# Substitutions in a minibinder against a Brevundimonas SGNH/GDSL hydrolase

The target is an SGNH/GDSL hydrolase family protein from Brevundimonas.

Target sequence: MGGARIADWITTDQPYRAYGSIPAAAPDLSVVCLTINDWNAGTAVATYKAGLGTLVDRCLTTGDVLLMTGCPSDPSQGKASYAAQAALRDAVFEVAATRGLAAPIDGTALFGGSFAGGLMFDSVHPNAAGQARIAEAVRARVMI

Starting binder: SNFSIVAGIAVALFENGVDPKHIPKVVDGVIFLKPKSPDVTDEDIIKELKKFIEDELKNNPDLSESDKKYLKEVLKRLD

Here is the predicted structure of the unmutated complex.
């Protein structure tokens, strides 16, 4: 499935994009943003944290990892509650901390703490201004 | 979807000149920053970003109408 959640990515029985692509790409840096599908699907926090850790560990075999959390989804349009979004955001920060990685880019903080309609194309996707804000945050982390 | 969001971010990274030594490659919710060979042009990078997005639009039966609309808007920025 193209709209992968964390569990769909980490199956050991299939060489798919995440597992086959990482050694093939051999990237200097993997920027990982895998939150929005999981919090909107209600993935259990422990399941999410374990799966993200597995993916990050595979990314670390080729290069460095920068984790990030997605921009806020809109609960008033039927998306995950802010509490559910925060729970997965905390899991991302824990995965980074336990591996000694730099603190993740906090997409919620970048957008002011909650859904920010002026930066959003719809209930989950950032518009061009929102994309530029996120891209600037990534750029600030990857520039030496 | 995570792919849709990450694809928009990858295009924005390219547009803002994040690092001339690297090429972004999107796989679902991950952007790989790969070393760029000296012969790779901006046109080559635009073609690769378009290809990532076009392939997703063609081959992913699970994209919502909202995802499709979003990805088409992102493609317009590469024209």
């Amino acid at each position: 499935m193209g709209g992968a959640r964390i569990a769909d990515w980490i199956t050991t029985d299939q060489p798919y994009r995440a597992y086959g692509s990482i050694p093939a790409a051999a990237p200097d840096l993997s920027v990982v943003c895998l939150t929005i599908n999981d919090w909107n699907a209600g993935t259990a926090v422990a399941t999410y944290k374990a799966g993200l850790g597995t993916l990050v560990d595979r990314c670390l075999t080729t290069g460095d990892v920068l984790l990030m959390t997605g921009c806020p989804s809109d609960p008033s349009q039927g998306k995950a509650s802010y509490a559910a979004q925060a729970a997965l955001r905390d899991a991302v920060f824990e995965v980074a901390a336990t591996r000694g990685l730099a603190a993740p880019i906090d997409g919620t903080a970048l957008f002011g703490g909650s859904f920010a309609g002026g930066l959003m194309f719809d209930s989950v996707h950032p518009n061009a201004a929102g994309q530029a804000r996120i891209a600037e945050a990534v750029r600030a982390r990857v520039m030496i | 979807s995570n792919f849709s969001i990450v694809a928009g971010i990858a295009v924005a990274l390219f547009e803002n000149g994040v690092d001339p030594k690297h090429i972004p490659k999107v796989v679902d919710g991950v952007i790989f920053l790969k070393p760029k060979s000296p012969d790779v042009t901006d046109e080559d990078i635009i073609k690769e970003l378009k290809k990532f997005i076009e392939d997703e639009l063609k081959n992913n039966p699970d994209l919502s109408e909202s995802d499709k609309k979003y990805l088409k808007e992102v493609l317009k920025r590469l024209d």

All structures and binding effects here are computed estimates that await experimental confirmation.

## I5->Q + Y70->D

Binder I5, in helix 1, rests against target I36, H125 and P126. Binder Y70, in helix 3, contacts target F121 and H125 and hydrogen-bonds to Q131 and the P126 backbone. Carrying I5->Q + Y70->D, the binder is predicted to bind far worse than the starting sequence, which remains the working design. No reliable pose emerges. Losing nonpolar packing is a plausible cause, though the substitutions cannot be judged separately.

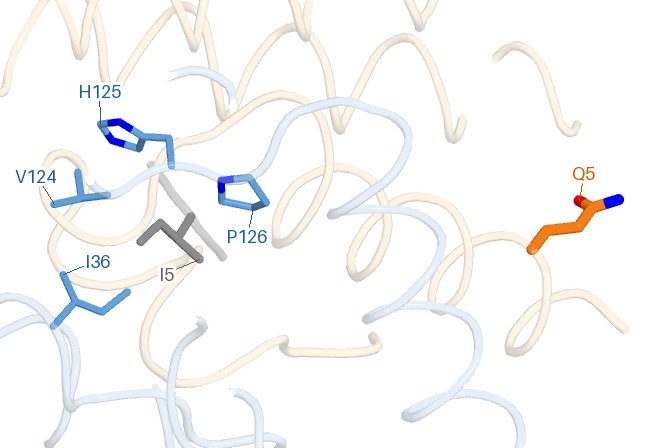
I5->Q overlaid on the earlier pose, with the old side chain gray, the new one orange, and target I36, V124, H125 and P126 blue. Each close-up shows one of several predicted models, with close polar atoms joined by dashes; a bond that most other predictions lack is treated as absent in the text.

## N2->H

Binder N2, in helix 1, touches target L34 and N37 and hydrogen-bonds to the A4 backbone. The modelled complex with the N2->H variant is much less tight than with the working design. Histidine keeps these contacts and adds a hydrogen bond to target N37, while binder H22 loses target D28. The local contacts do not explain the drop.

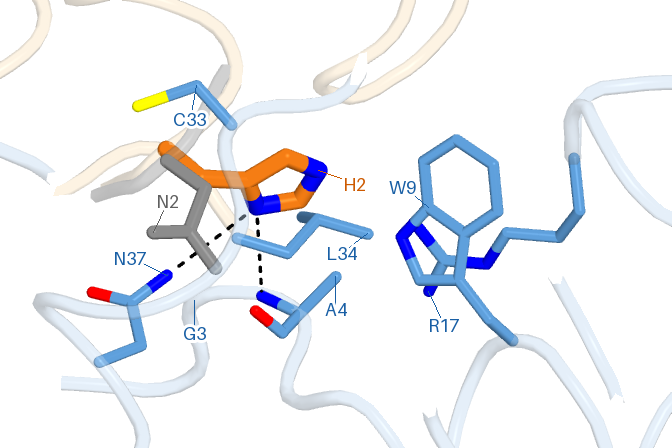
N2->H beside target A4, L34 and N37.

## I31->F

Binder I31, in strand 2, pairs backbone to backbone with target V31. Given I31->F, predicted binding drops. The pairing survives and the ring adds packing against V31. A β-branched side chain may support this strand better.

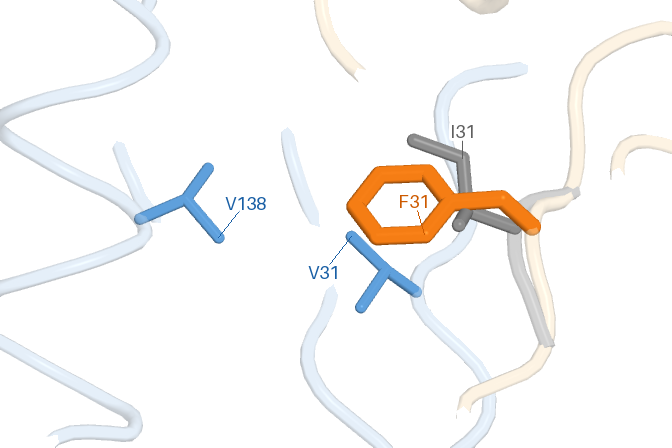
I31->F with target V31 and V138.

## V27->I + E73->Q

Binder V27, in strand 1, touches target R17, and binder E73, in helix 3, touches target F121. For predicted binding, V27->I + E73->Q is detrimental. Isoleucine meets target W9 instead, and glutamine has no lasting target contact. Either lost contact could matter.

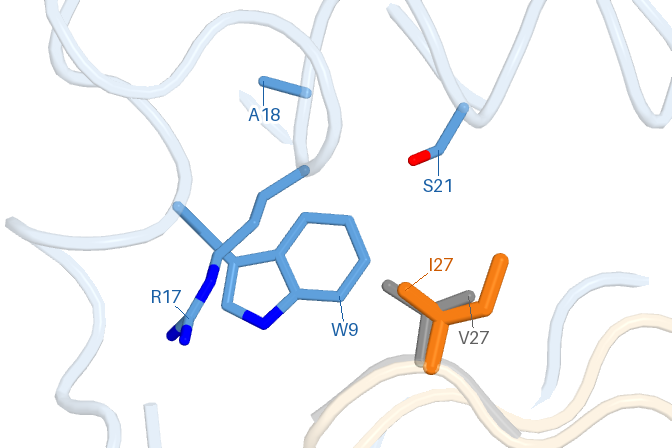
V27->I near target W9, R17 and A18.

## N2->L + S66->Y

Binder N2 contacts target A4, L34 and N37, while binder S66, in helix 3, hydrogen-bonds to target D122. Carrying N2->L + S66->Y, the binder is expected to bind far worse than the working design. The candidate cannot be placed with confidence. Small polar side chains may fit better at either site.

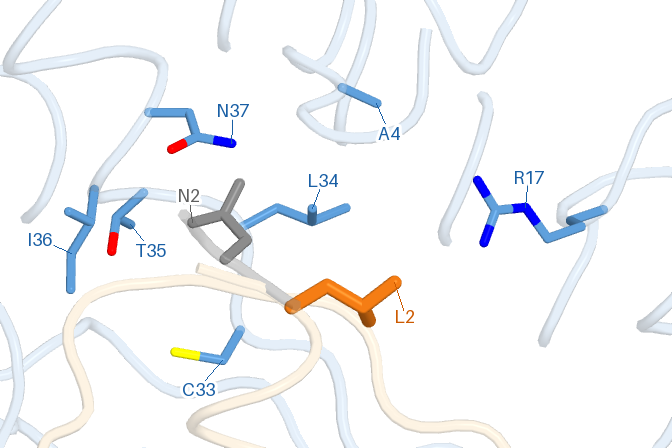
N2->L overlaid on the earlier pose, near target A4, L34 and N37.

## N16->Q

Binder N16, in helix 1, only grazes target A132, A135 and R139. The complex with the N16->Q variant is predicted to be far tighter, and this candidate becomes the working design.

Glutamine hydrogen-bonds to the backbones of target A132 and E136 and lies against A135 and E136, while its own backbone bonds to R139. The extra methylene probably lets the amide reach a helix that asparagine falls just short of. The gain comes despite losses elsewhere, including the bond from binder Y70 to target P126.

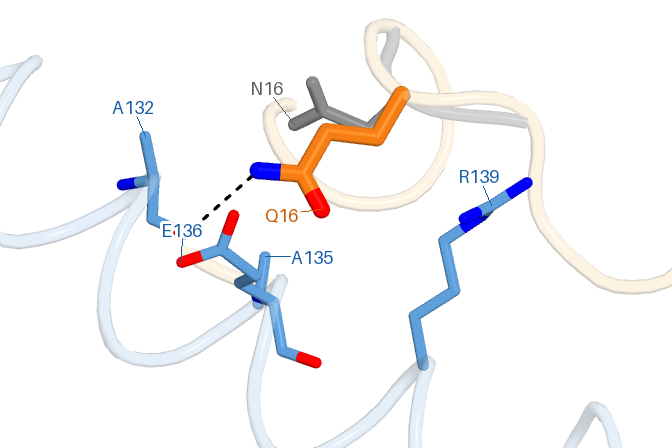
N16->Q with target A132, A135, E136 and R139.

## H22->Y

Binder H22, in strand 1, packs against and hydrogen-bonds to target D28. Given H22->Y, computed binding falls below that of the working design. Tyrosine keeps both interactions, although binder S4 loses a hydrogen bond to target H125. Nothing in the local contacts accounts for the decline.

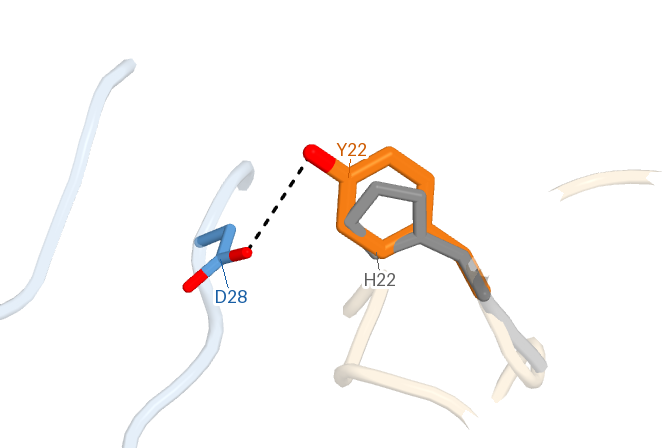
H22->Y beside target D28.

## D28->A + R77->K

The binder's own D28, in a loop, forms a salt bridge with target R17 and bonds to the A18 backbone. Binder R77, in helix 3, hydrogen-bonds to target Q131. For predicted binding, D28->A + R77->K is strongly detrimental. Lysine retains the Q131 bond, whereas alanine touches only target W9. The lost charge pair is the likelier cause, but it is not isolated here.

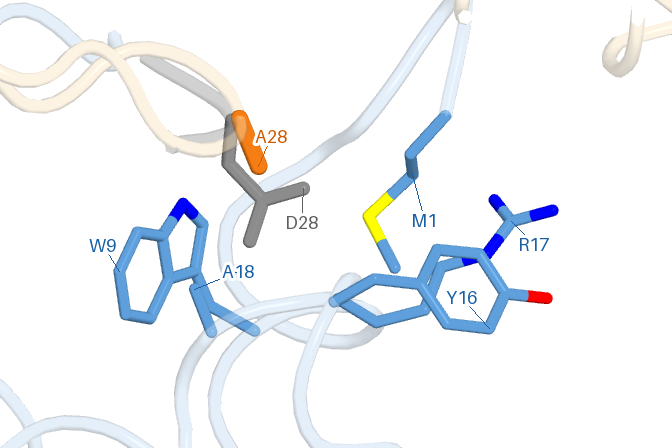
D28->A near target W9, R17 and A18.

## P35->L

Binder P35, in strand 2, sits against target D28. Carrying P35->L, the binder is predicted to bind far worse than the working design. Leucine keeps the contact and adds a backbone hydrogen bond, but binder H22 loses its bond to that same aspartate. Proline's rigidity may help keep this region aligned.

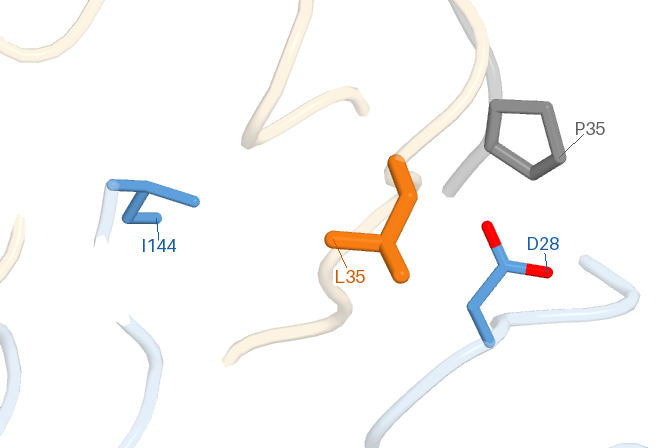
P35->L near target D28 and I144, with the earlier binder overlaid on the new pose.

## Q16->N + F32->M

Binder Q16 engages the target helix around A132 and E136. Binder F32, in strand 2, covers target A18, I22, A25, P27 and S30. The modelled complex with the Q16->N + F32->M variant is less tight than with the working design. Asparagine again scarcely reaches the helix, and methionine retains only target I22 and P27. Undoing the earlier gain could explain the decline alone, so methionine's effect is uncertain.

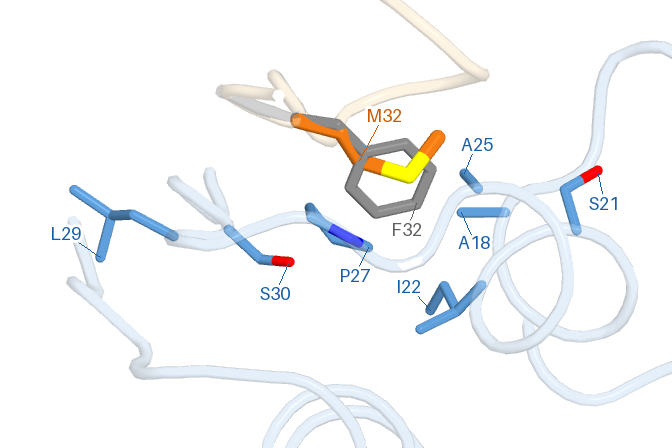
F32->M among target A18, I22, A25, P27 and S30.

## H22->D

Binder H22 hydrogen-bonds to target D28 in the working design. Given H22->D, predicted binding drops. The new aspartate makes no persistent target contact, plausibly because the carboxylates repel. Charge cannot explain the tyrosine result, so histidine's size may also matter.

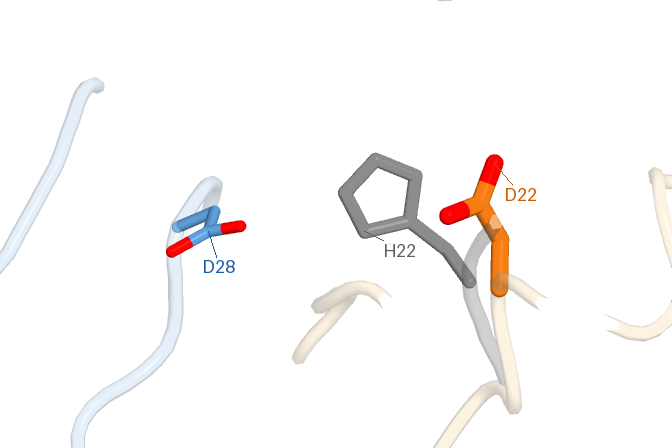
H22->D near target D28.

## L13->A + G17->I

Binder L13, in helix 1, lies against target A135, V138 and R139. Binder G17, in the following loop, bonds to that arginine through its backbone. For computed binding, L13->A + G17->I is highly detrimental. No dependable pose results. Alanine may remove needed hydrophobic bulk, isoleucine may strain a turn suited to glycine, or both.

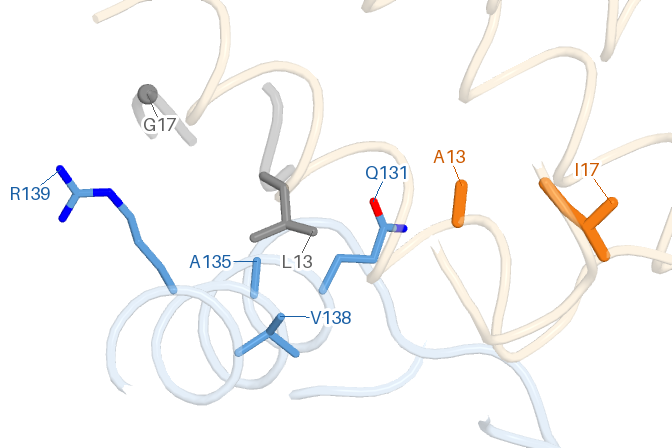
L13->A + G17->I overlaid on the earlier pose, near target A135, V138 and R139.

## I9->R

Binder I9, in helix 1, meets target I134. Carrying I9->R, the binder is expected to bind much worse than the working design. Arginine touches target M68 as well as I134, while binder R77 loses its bond to target Q131. Placing a charge among nonpolar side chains probably costs more than the added packing returns.

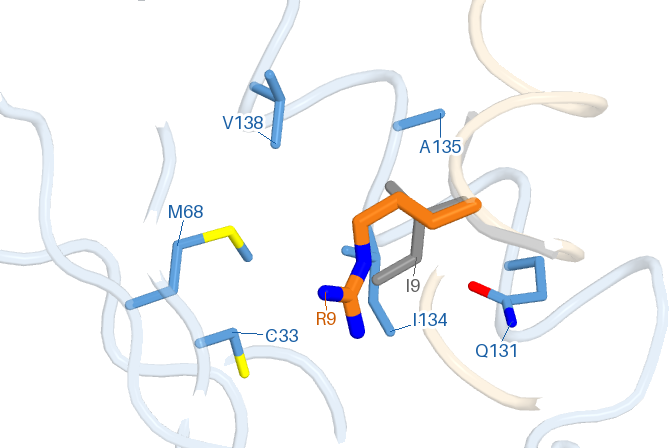
I9->R among target M68, Q131, I134 and V138.

## F52->Q + R77->Q

Binder F52, in helix 2, has no stable target contact, and binder R77 hydrogen-bonds to target Q131. The complex with the F52->Q + R77->Q variant is predicted to be tighter, so both substitutions join Q16 in the working design.

Binder Q77 keeps the Q131 bond, and Q52 stays off the interface. Binder Y70 now packs against target P126 and regains the bond to its backbone. That bond also returns in poorer candidates, so it is an incomplete explanation, and neither substitution can take sole credit.

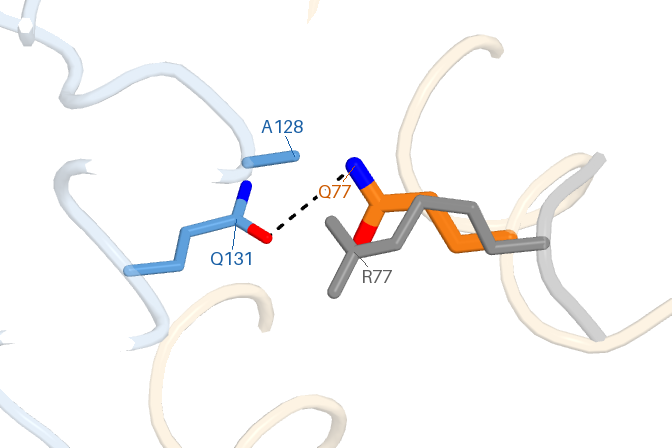
R77->Q with target A128 and Q131.

## P35->L with Q52 and Q77 present

Binder P35 still rests on target D28. Given P35->L in this background, predicted binding falls relative to the working design. Leucine makes a backbone hydrogen bond to that aspartate without packing against it, and binder H22 loses contact with it entirely. Both leucine candidates disturb H22, supporting a positioning role for proline.

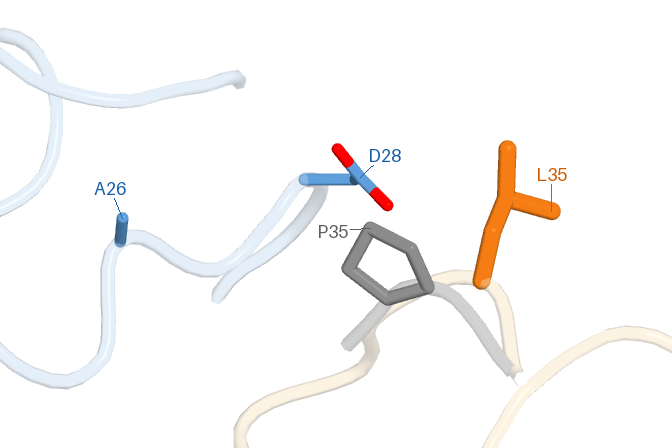
P35->L beside target A26 and D28.

## G29->M + Y70->L

Binder G29, in a loop, pairs with the backbone of target C33. Binder Y70 contacts target F121, H125, P126 and Q131. For predicted binding, G29->M + Y70->L is severely detrimental. The candidate has no trustworthy pose. Methionine may crowd the loop, and leucine lacks tyrosine's ring and hydroxyl; either could be responsible.

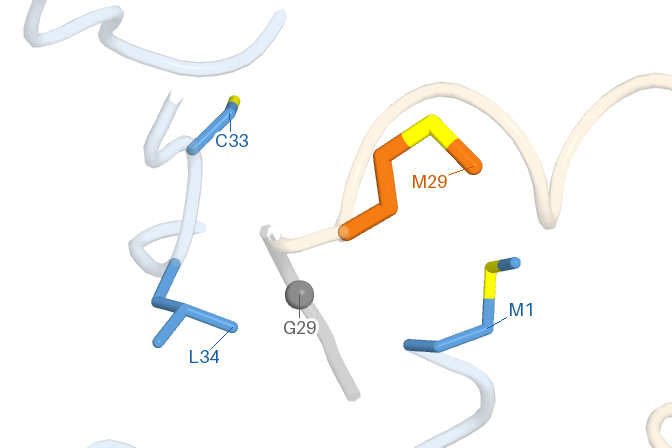
G29->M near target M1, C33 and L34.

## Final design

The best design carries N16->Q + F52->Q + R77->Q. Its interface is confidently modelled, and it is predicted to bind far better than the start.

Final sequence: SNFSIVAGIAVALFEQGVDPKHIPKVVDGVIFLKPKSPDVTDEDIIKELKKQIEDELKNNPDLSESDKKYLKEVLKQLD

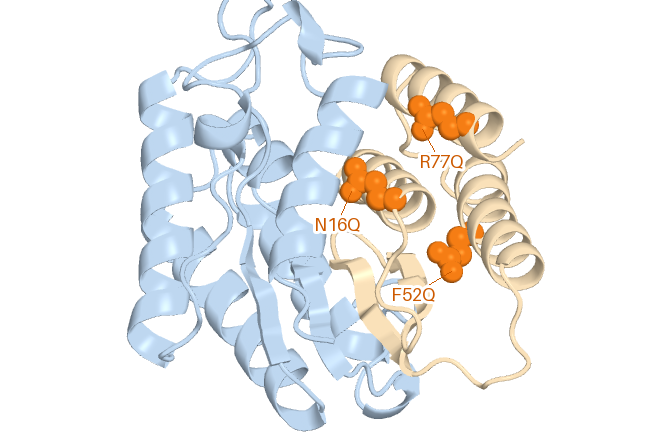
The final complex, with the target pale blue, the binder pale orange and the substituted side chains as orange spheres.

## What the predictions favor

Along binder helix 1, the predictions favor nonpolar side chains at I5, I9 and L13, asparagine at position 2, and glutamine at position 16 to reach the target's helical backbone. Binder G29, I31 and L33 supply backbone pairing, with F32 covering a largely nonpolar patch. Nearby, the preferred binder has an acidic residue 28 facing target R17, and H22 and P35 against target D28. In helix 3, it keeps aromatic Y70 against target F121, H125 and P126, and a hydrogen-bonding residue 77 facing target Q131. The preferences at binder positions 5, 13, 28, 29, 32, 70 and 77 rest on paired substitutions and are less certain.

The predictions disfavor arginine at binder position 9, aspartate or tyrosine at 22, leucine at 35, and rings at 2 or 31. Added contacts alone are a poor guide, since several candidates gain them and still lose predicted affinity.